Designing a nanobody against a yippee-like protein

The site on this yippee-like protein from Caryophyllales poses a mixed chemical problem. Its beta strands offer exposed backbone and nonpolar side chains, with charged and polar groups close by, so a binder has to cover greasy surface while compensating any polar group it takes out of water. All structures and binding outcomes here are predictions, with no affinity measurements behind them.

Target sequence: MANESRVYSCNNCLNPVAFSKHLLSKAFVAKSGRAAMFGETMNVTVGEKTVKKLMTGDFTVGEIYCAKCGQVLGWKYFQAHQPNQVYKEGKFILELAKLVKSA

Starting nanobody: QVQLVESGGGLVQAGGSLRLACIASGRTFSIDLMAWFRQAPGKEREFVAAIFRSSGSSYYGESVKGRFTISRDNAKNTVYLQMNRLKPEDTAVYFCAAYPSGPFYSLSPGDVDFWGQGTQVTVSS

Folding the sequences together gives this model.
Amino acid sequence: MANESRVYSCNNCLNPVAFSKHLLSKAFVAKSGRAAMFGETMNVTVGEKTVKKLMTGDFTVGEIYCAKCGQVLGWKYFQAHQPNQVYKEGKFILELAKLVKSA
Amino acid sequence: QVQLVESGGGLVQAGGSLRLACIASGRTFSIDLMAWFRQAPGKEREFVAAIFRSSGSSYYGESVKGRFTISRDNAKNTVYLQMNRLKPEDTAVYFCAAYPSGPFYSLSPGDVDFWGQGTQVTVSS
């Protein structure tokens, strides 16, 4: 299914950070609101890898920062330690409440 | 280590209302997001609504938005689903779901950490 090639930008500084064509799934939530998984991003900085240990599994992740203003936009998955979570590896979760979508 | 018990299901005529409850017990202090899913006969389990225990922020599937309301009572470790203007297509087993604290939560049923046993809702025409 073809996506329109629109841009998601940081809502604080309007720095573009993802194209809608790279959107993989909107089936996520964060405390800030709805979140979405993207296959690619741009103009972001990914912080140091940390292991997040949960009762259901471990993930190696890094925070995603807007490269222009430094706002935390989400997380990058580097490694999923449970087999049913491997589809997340290399993917970016962006908090939609922190983005604006341009026309 | 977390048990979820649903109640409030039953038979109701189209246009009617029901209120479901889900009581969580066990190691509940690490649970932040709770949700309702449903499964109609012959269909996959689908997301209905979710609520954060900490903030009360809530999210809805498109097919129920405006008709269903999720709420919580943290003192009783309970979440509720108020279902109004029920339609025959709302007929399903409704499942309570719970997630341990984390930065992000998947609404895909394959990624749910804890399930209840479900409660049947039947909406007659």
């Amino acid at each position: 299914m073809a996506n329109e090639s629109r841009v998601y930008s940081c809502n604080n500084c309007l720095n573009p950070v993802a194209f809608s064509k790279h959107l993989l799934s909107k089936a996520f939530v964060a405390k800030s609101g709805r979140a979405a998984m993207f296959g690619e991003t741009m103009n972001v900085t990914v912080g140091e890898k940390t292991v997040k240990k949960l009762m259901t599994g471990d993930f190696t992740v890094g925070e995603i920062y807007c490269a222009k203003c430094g706002q935390v936009l989400g997380w990058k998955y580097f490694q999923a330690h449970q087999p049913n979570q491997v589809y997340k590896e290399g993917k970016f979760i962006l908090e939609l409440a922190k983005l604006v979508k341009s026309a | 280590q977390v048990q979820l018990v649903e109640s409030g299901g039953g038979l109701v005529q189209a246009g009617g209302s029901l209120r479901l409850a889900c009581i969580a017990s066990g190691r509940t202090f690490s649970i932040d997001l709770m949700a309702w899913f449903r499964q109609a006969p012959g269909k996959e389990r689908e997301f209905v609504a979710a609520i954060f225990r900490s903030s009360g922020s809530s999210y809805y599937g498109e097919s129920v938005k405006g008709r269903f309301t999720i709420s919580r009572d943290n003192a009783k470790n309970t979440v509720y689903l108020q279902m109004n203007r029920l339609k025959p297509e709302d007929t399903a087993v409704y499942f309570c779901a719970a997630y341990p604290s984390g930065p992000f939560y998947s609404l895909s049923p394959g990624d749910v950490d804890f399930w209840g046993q479900g409660t049947q809702v039947t909406v007659s025409s």

Residues are numbered sequentially along each chain, without an antibody numbering scheme. In the starting model, the backbones of CDR3 residues Tyr105 and Leu107 pair with the target's backbone, while CDR2 lies against the target stretch from Val29 to Arg34. Each candidate is made from the parent sequence, meaning the best design so far, and compared with it. All substitutions are in the nanobody.

Ser108Gly, in CDR3, is predicted to bind much more weakly. The serine only grazes target Ala27, and the glycine variant has no reliable bound model. So small a contact hardly explains the loss, though glycine may make the loop too flexible.

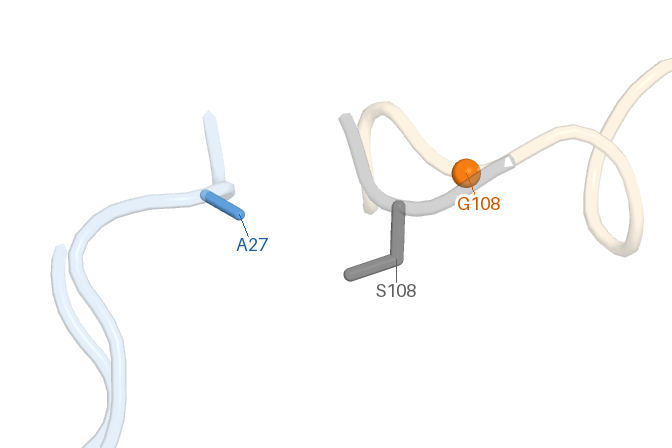
Ser108Gly beside target Ala27, with the old side chain in gray, the new residue in orange and the target in blue. In every panel, a dashed line is a polar contact in that particular model; some don't hold up in repeat predictions, and the text doesn't count them.

Phe52Glu in CDR2, together with Phe104Leu in CDR3, is strongly disfavored by the calculation. In the parent sequence, Phe52 covers target Val29, Ala30 and Lys31, while Phe104 nestles among target Ala30, Ala35, Gly74, Trp75, Ile93 and Glu95. The candidate cannot be placed with confidence. Lost aromatic packing is a likely cause, but the two substitutions cannot be judged separately.

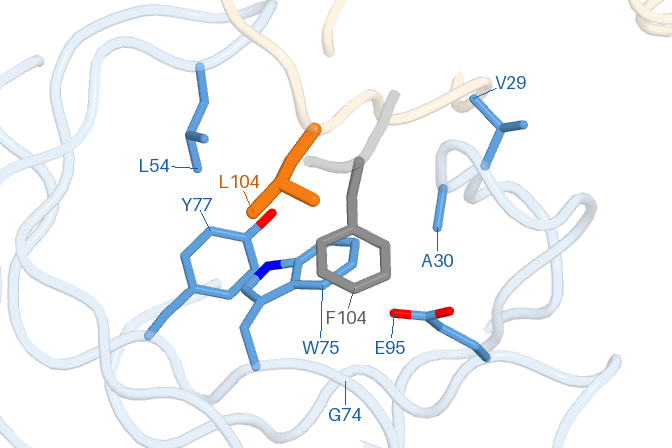
Phe104Leu among target residues including Ala30, Gly74, Trp75 and Glu95.

Phe52Met with Phe104Glu gives a far poorer predicted binder. The same rings are gone, and again no dependable complex emerges. A carboxylate near target Ile93 and Glu95 could suffer both burial and charge repulsion, although the methionine may share the blame.

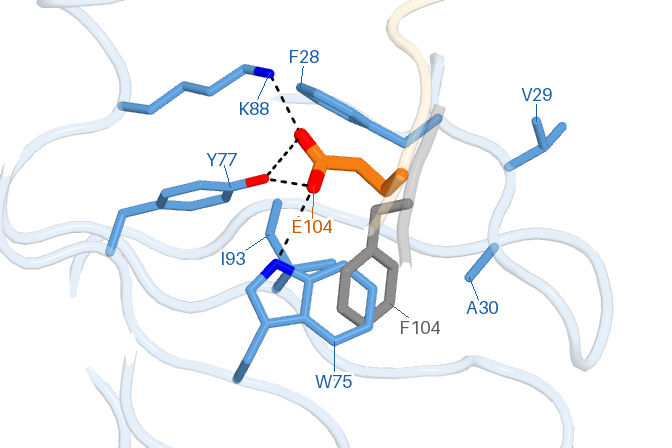
Phe104Glu with nearby target residues including Phe28, Ala30, Trp75 and Ile93.

Leu107Val, in CDR3, is predicted to be highly deleterious. Leucine rests against target Ala27 and Val29 and makes a backbone hydrogen bond with Ala27, whereas the valine variant finds no convincing position. A shorter, beta-branched side chain may fit poorly where the backbones meet.

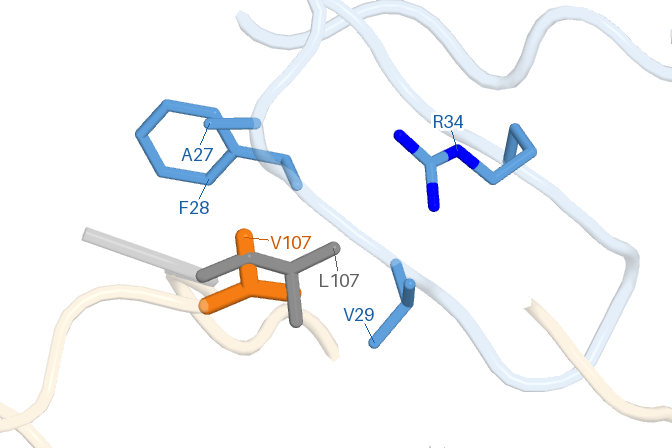
Leu107Val beside target Ala27, Phe28, Val29 and Arg34.

Tyr105Trp, also in CDR3, is predicted to bind more weakly. The tyrosine lies against target Val29 and pairs with its backbone. The larger indole might disturb that arrangement, but the new complex is too uncertain to show how.

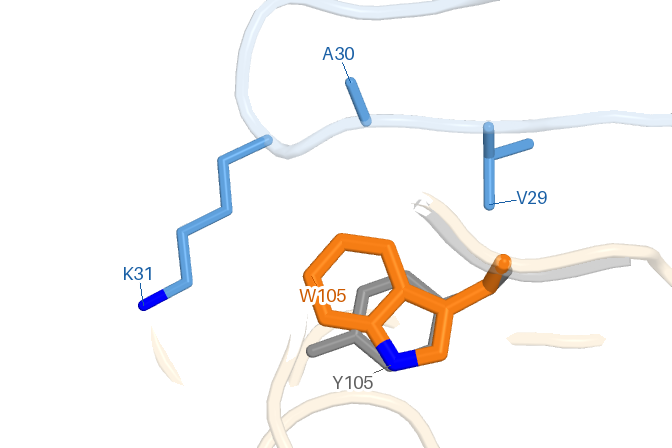
Tyr105Trp next to target Val29, Ala30 and Lys31.

The calculation disfavors Leu107Phe. Leucine's contacts with target Ala27 and Val29 give way to an uncertain binding geometry. Taken with the valine result, this suggests that hydrophobicity alone is not enough here and that shape matters.

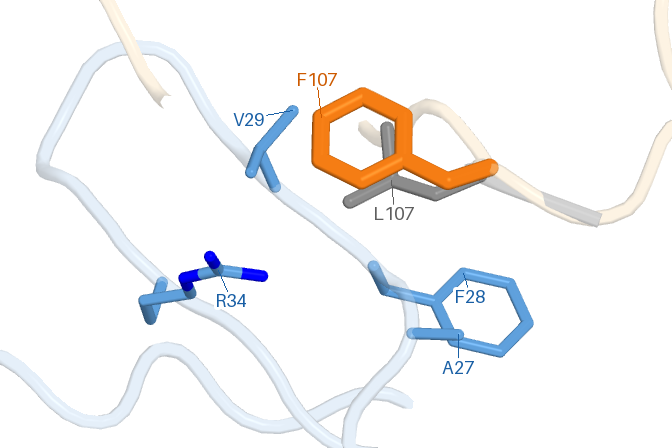
Leu107Phe with target Ala27, Phe28, Val29 and Arg34.

Phe104Tyr is predicted to bind more tightly. The ring keeps its packing partners except target Ala35, and the tyrosine adds a hydrogen bond to target Glu95. It plausibly suits this spot because the ring covers nonpolar surface while the hydroxyl gives the carboxylate a partner. In CDR2, nanobody Ser54 also gains a hydrogen bond to target Lys31, as does nanobody Tyr59 to the backbone of target Ala30. This candidate becomes the parent sequence.

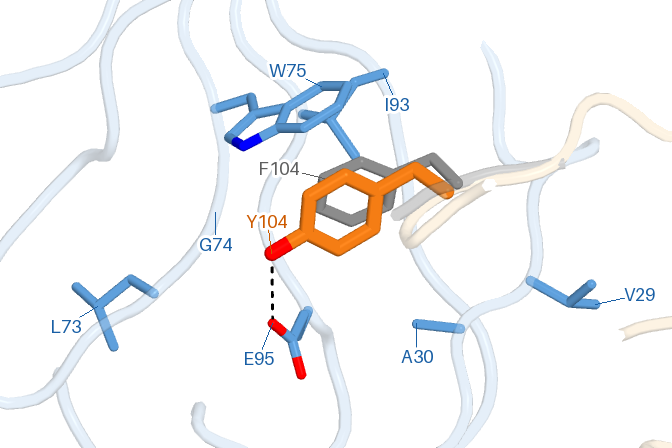
Phe104Tyr among target residues including Ala30, Trp75, Ile93 and Glu95.

Ser106Met, in CDR3, makes a poorer predicted binder. Serine touches target Phe28, and methionine reaches target Ala27 as well, while nanobody Asp111 gains a salt bridge to target Lys88. However, nanobody Leu107 and Leu33 lose their packing against target Ala27 and Val29, respectively, and the bond from nanobody Ser54 to target Lys31 disappears. The longer side chain seems to gain contact at the expense of other residues.

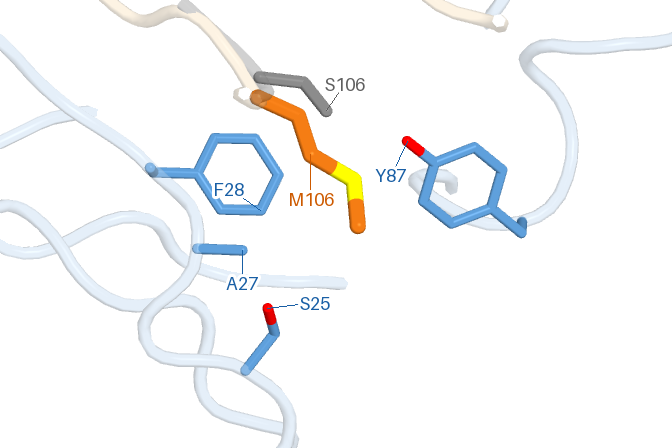
Ser106Met near target Ser25, Ala27, Phe28 and Tyr87.

Asp111Leu, farther along CDR3, is predicted to be deleterious. Aspartate hydrogen bonds to Gln85 and Tyr87 in a helical part of the target and also leans on the Tyr87 ring. Leucine keeps only the packing. A new contact between nanobody Pro100 and target Thr56 apparently does not make up for the missing polar interactions.

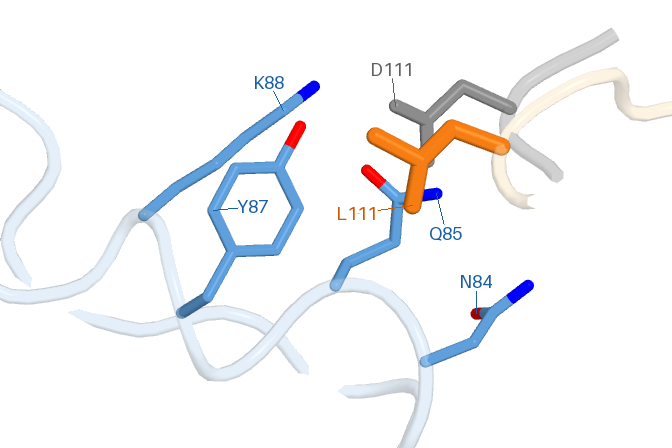
Asp111Leu facing target Asn84, Gln85, Tyr87 and Lys88.

Ser108Arg is favored by the calculation. Where serine merely brushes target Ala27, arginine extends to target Tyr87, lying against it and forming a hydrogen bond. Its length and polar tip probably let it use surface that serine cannot reach. Arg108 joins Tyr104 in the parent sequence.

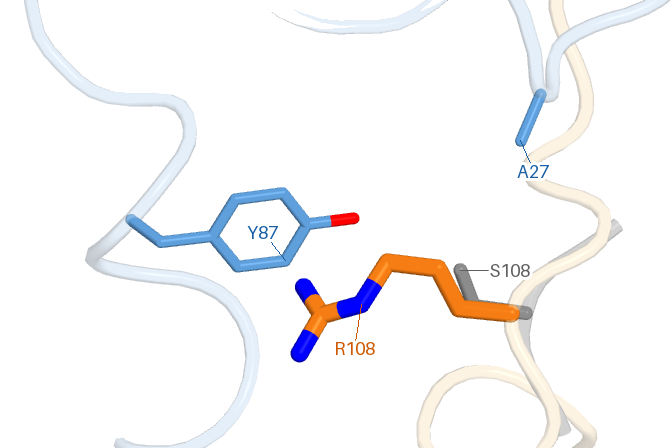
Ser108Arg with target Ala27 and Tyr87.

With Asp111Met, the nanobody is predicted to bind far more weakly. Methionine cannot reproduce the aspartate's hydrogen bonds to target Gln85 and Tyr87, and no trustworthy complex is obtained. As with leucine, the likely lesson is that this position needs a polar side chain.

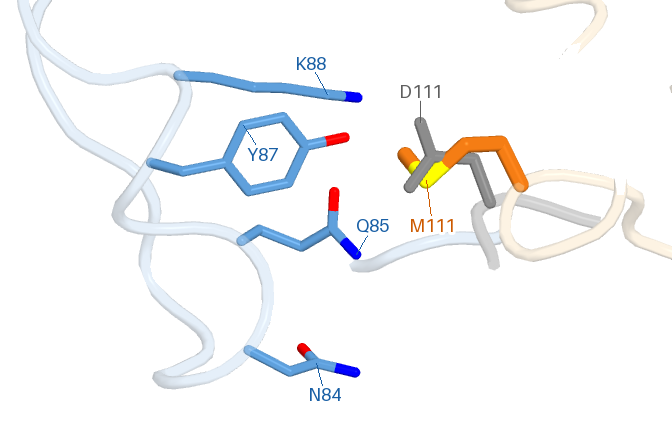
Asp111Met near target Asn84, Gln85, Tyr87 and Lys88.

Phe52Gln yields a poorer predicted binder. Glutamine trades the ring's packing across target Val29, Ala30 and Lys31 for a hydrogen bond to the Ala30 backbone. The nanobody also loses its Asp32 salt bridge to target Lys31, its Leu33 contact with target Val29 and its Tyr59 bond to target Ala30. The ring may therefore help seat the surrounding CDR1 and CDR2 residues.

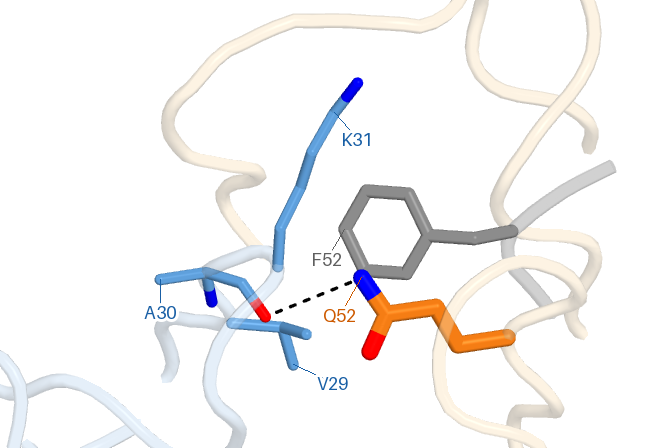
Phe52Gln against target Val29, Ala30 and Lys31.

Tyr104Phe, which restores the starting residue, is predicted to bind more weakly. Contact with target Ala35 returns, but the hydrogen bond to target Glu95 goes, as does the packing of nanobody Leu33 against target Val29. The reversal supports the idea that the hydroxyl is useful, now with Arg108 present too.

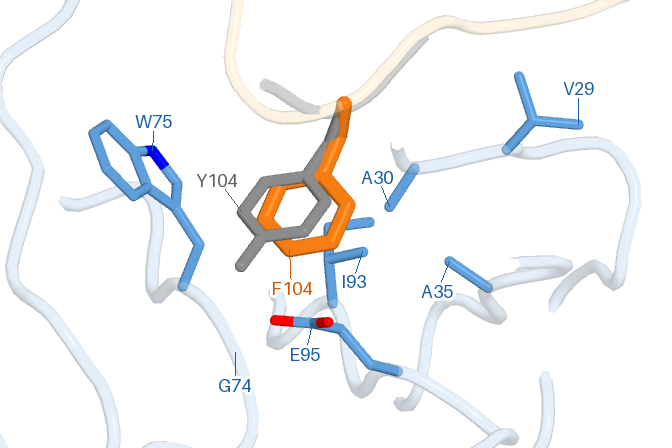
Tyr104Phe among target residues including Ala35, Trp75, Ile93 and Glu95.

Leu107Tyr is heavily disfavored by the calculation. Tyrosine retains the backbone bond to target Ala27 and the packing on Ala27 and Val29, so its own contacts do not explain the drop. Elsewhere, packing is lost between nanobody Leu33 and target Val29, and between nanobody Asp111 and target Tyr87. Accommodating the ring may shift the wider interface.

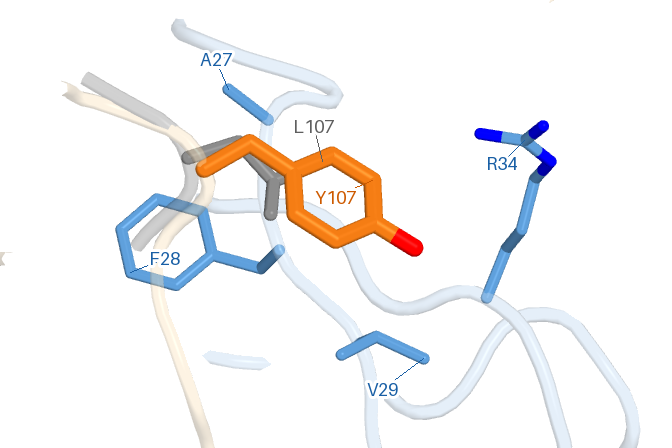
Leu107Tyr alongside target Ala27, Phe28, Val29 and Arg34.

Pro100Arg, near the start of CDR3, is predicted to be deleterious. Proline sits against Met55 and Thr56 in a target loop, whereas arginine contacts only Met55, and nanobody Asp111 stops packing against target Tyr87. Proline's compact, rigid ring may help set the path of CDR3.

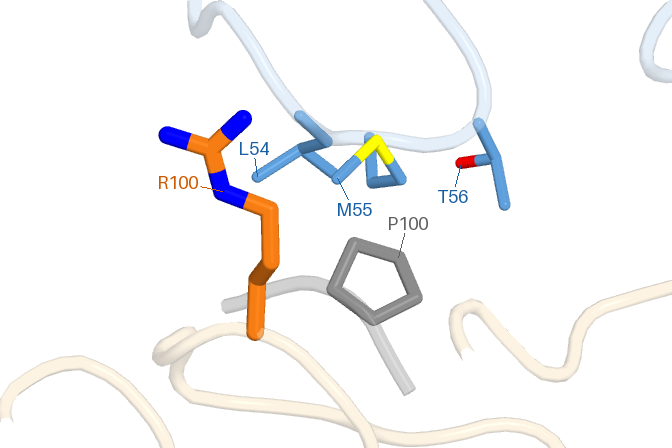
Pro100Arg beside target Leu54, Met55 and Thr56.

Tyr59Gln in CDR2, combined with Ser101Asp in CDR3, gives a better predicted binder. Glutamine keeps the tyrosine's packing against target Val29, Gly33 and Arg34, but exchanges hydrogen bonds to the backbone of target Ala30 and Gly33 for a bond to Arg34. Nanobody Ser57 gains a hydrogen bond to the backbone of target Lys31. Residue 101 scarcely meets target Leu54 as either serine or aspartate. The visible changes center on CDR2, but neither substitution is tested alone, so neither can take the credit. Both are carried forward.

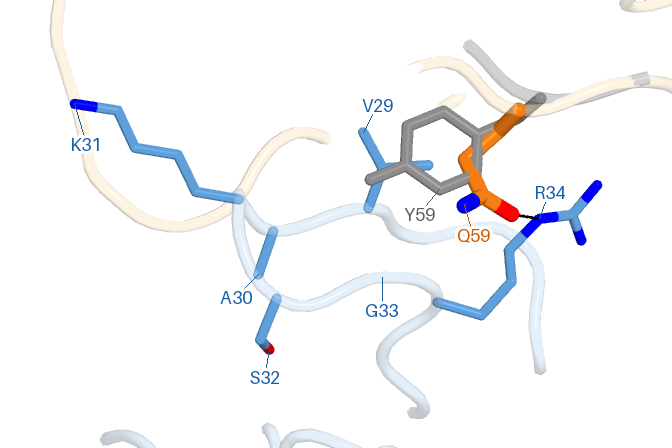
Tyr59Gln along the target stretch from Val29 to Arg34.

The best design overall carries Tyr59Gln, Ser101Asp, Phe104Tyr and Ser108Arg. It is predicted to bind much more tightly than the starting nanobody, although confidence in its modelled interface is only moderate.

Final sequence: QVQLVESGGGLVQAGGSLRLACIASGRTFSIDLMAWFRQAPGKEREFVAAIFRSSGSSQYGESVKGRFTISRDNAKNTVYLQMNRLKPEDTAVYFCAAYPDGPYYSLRPGDVDFWGQGTQVTVSS

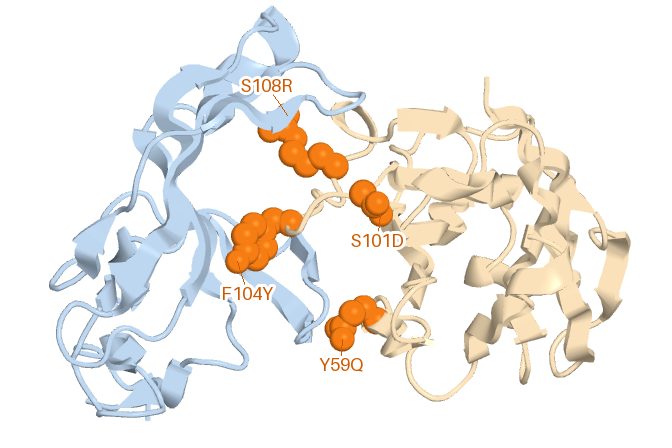
The whole final complex, with the target in pale blue, the nanobody in pale orange and the side chains that differ from the start as orange spheres.

For this target, the predictions favor a CDR3 whose residues 105 and 107 pair with the backbone of target Val29 and Ala27. Tyrosine is preferred to tryptophan at 105, and leucine to valine or either aromatic tried at 107. Nanobody position 104 does best with tyrosine, offering a ring for the surface around target Trp75 and Ile93 and a hydroxyl for Glu95. The target's helical patch favors polar partners: aspartate at 111 to hydrogen bond with Gln85 and Tyr87, and arginine at 108 to reach Tyr87, though only the arginine's packing persists in the final model. In CDR2, the calculation favors phenylalanine at 52 over target Ala30 and Lys31, and glutamine at 59 near target Arg34, the latter tested only alongside nanobody Asp101.

The predictions argue against glycine at nanobody position 108, nonpolar replacements at 111, methionine at 106, arginine at 100 and removing the rings at 52 and 104 together. More broadly, they favor adding polar contacts where the existing packing can stay largely intact.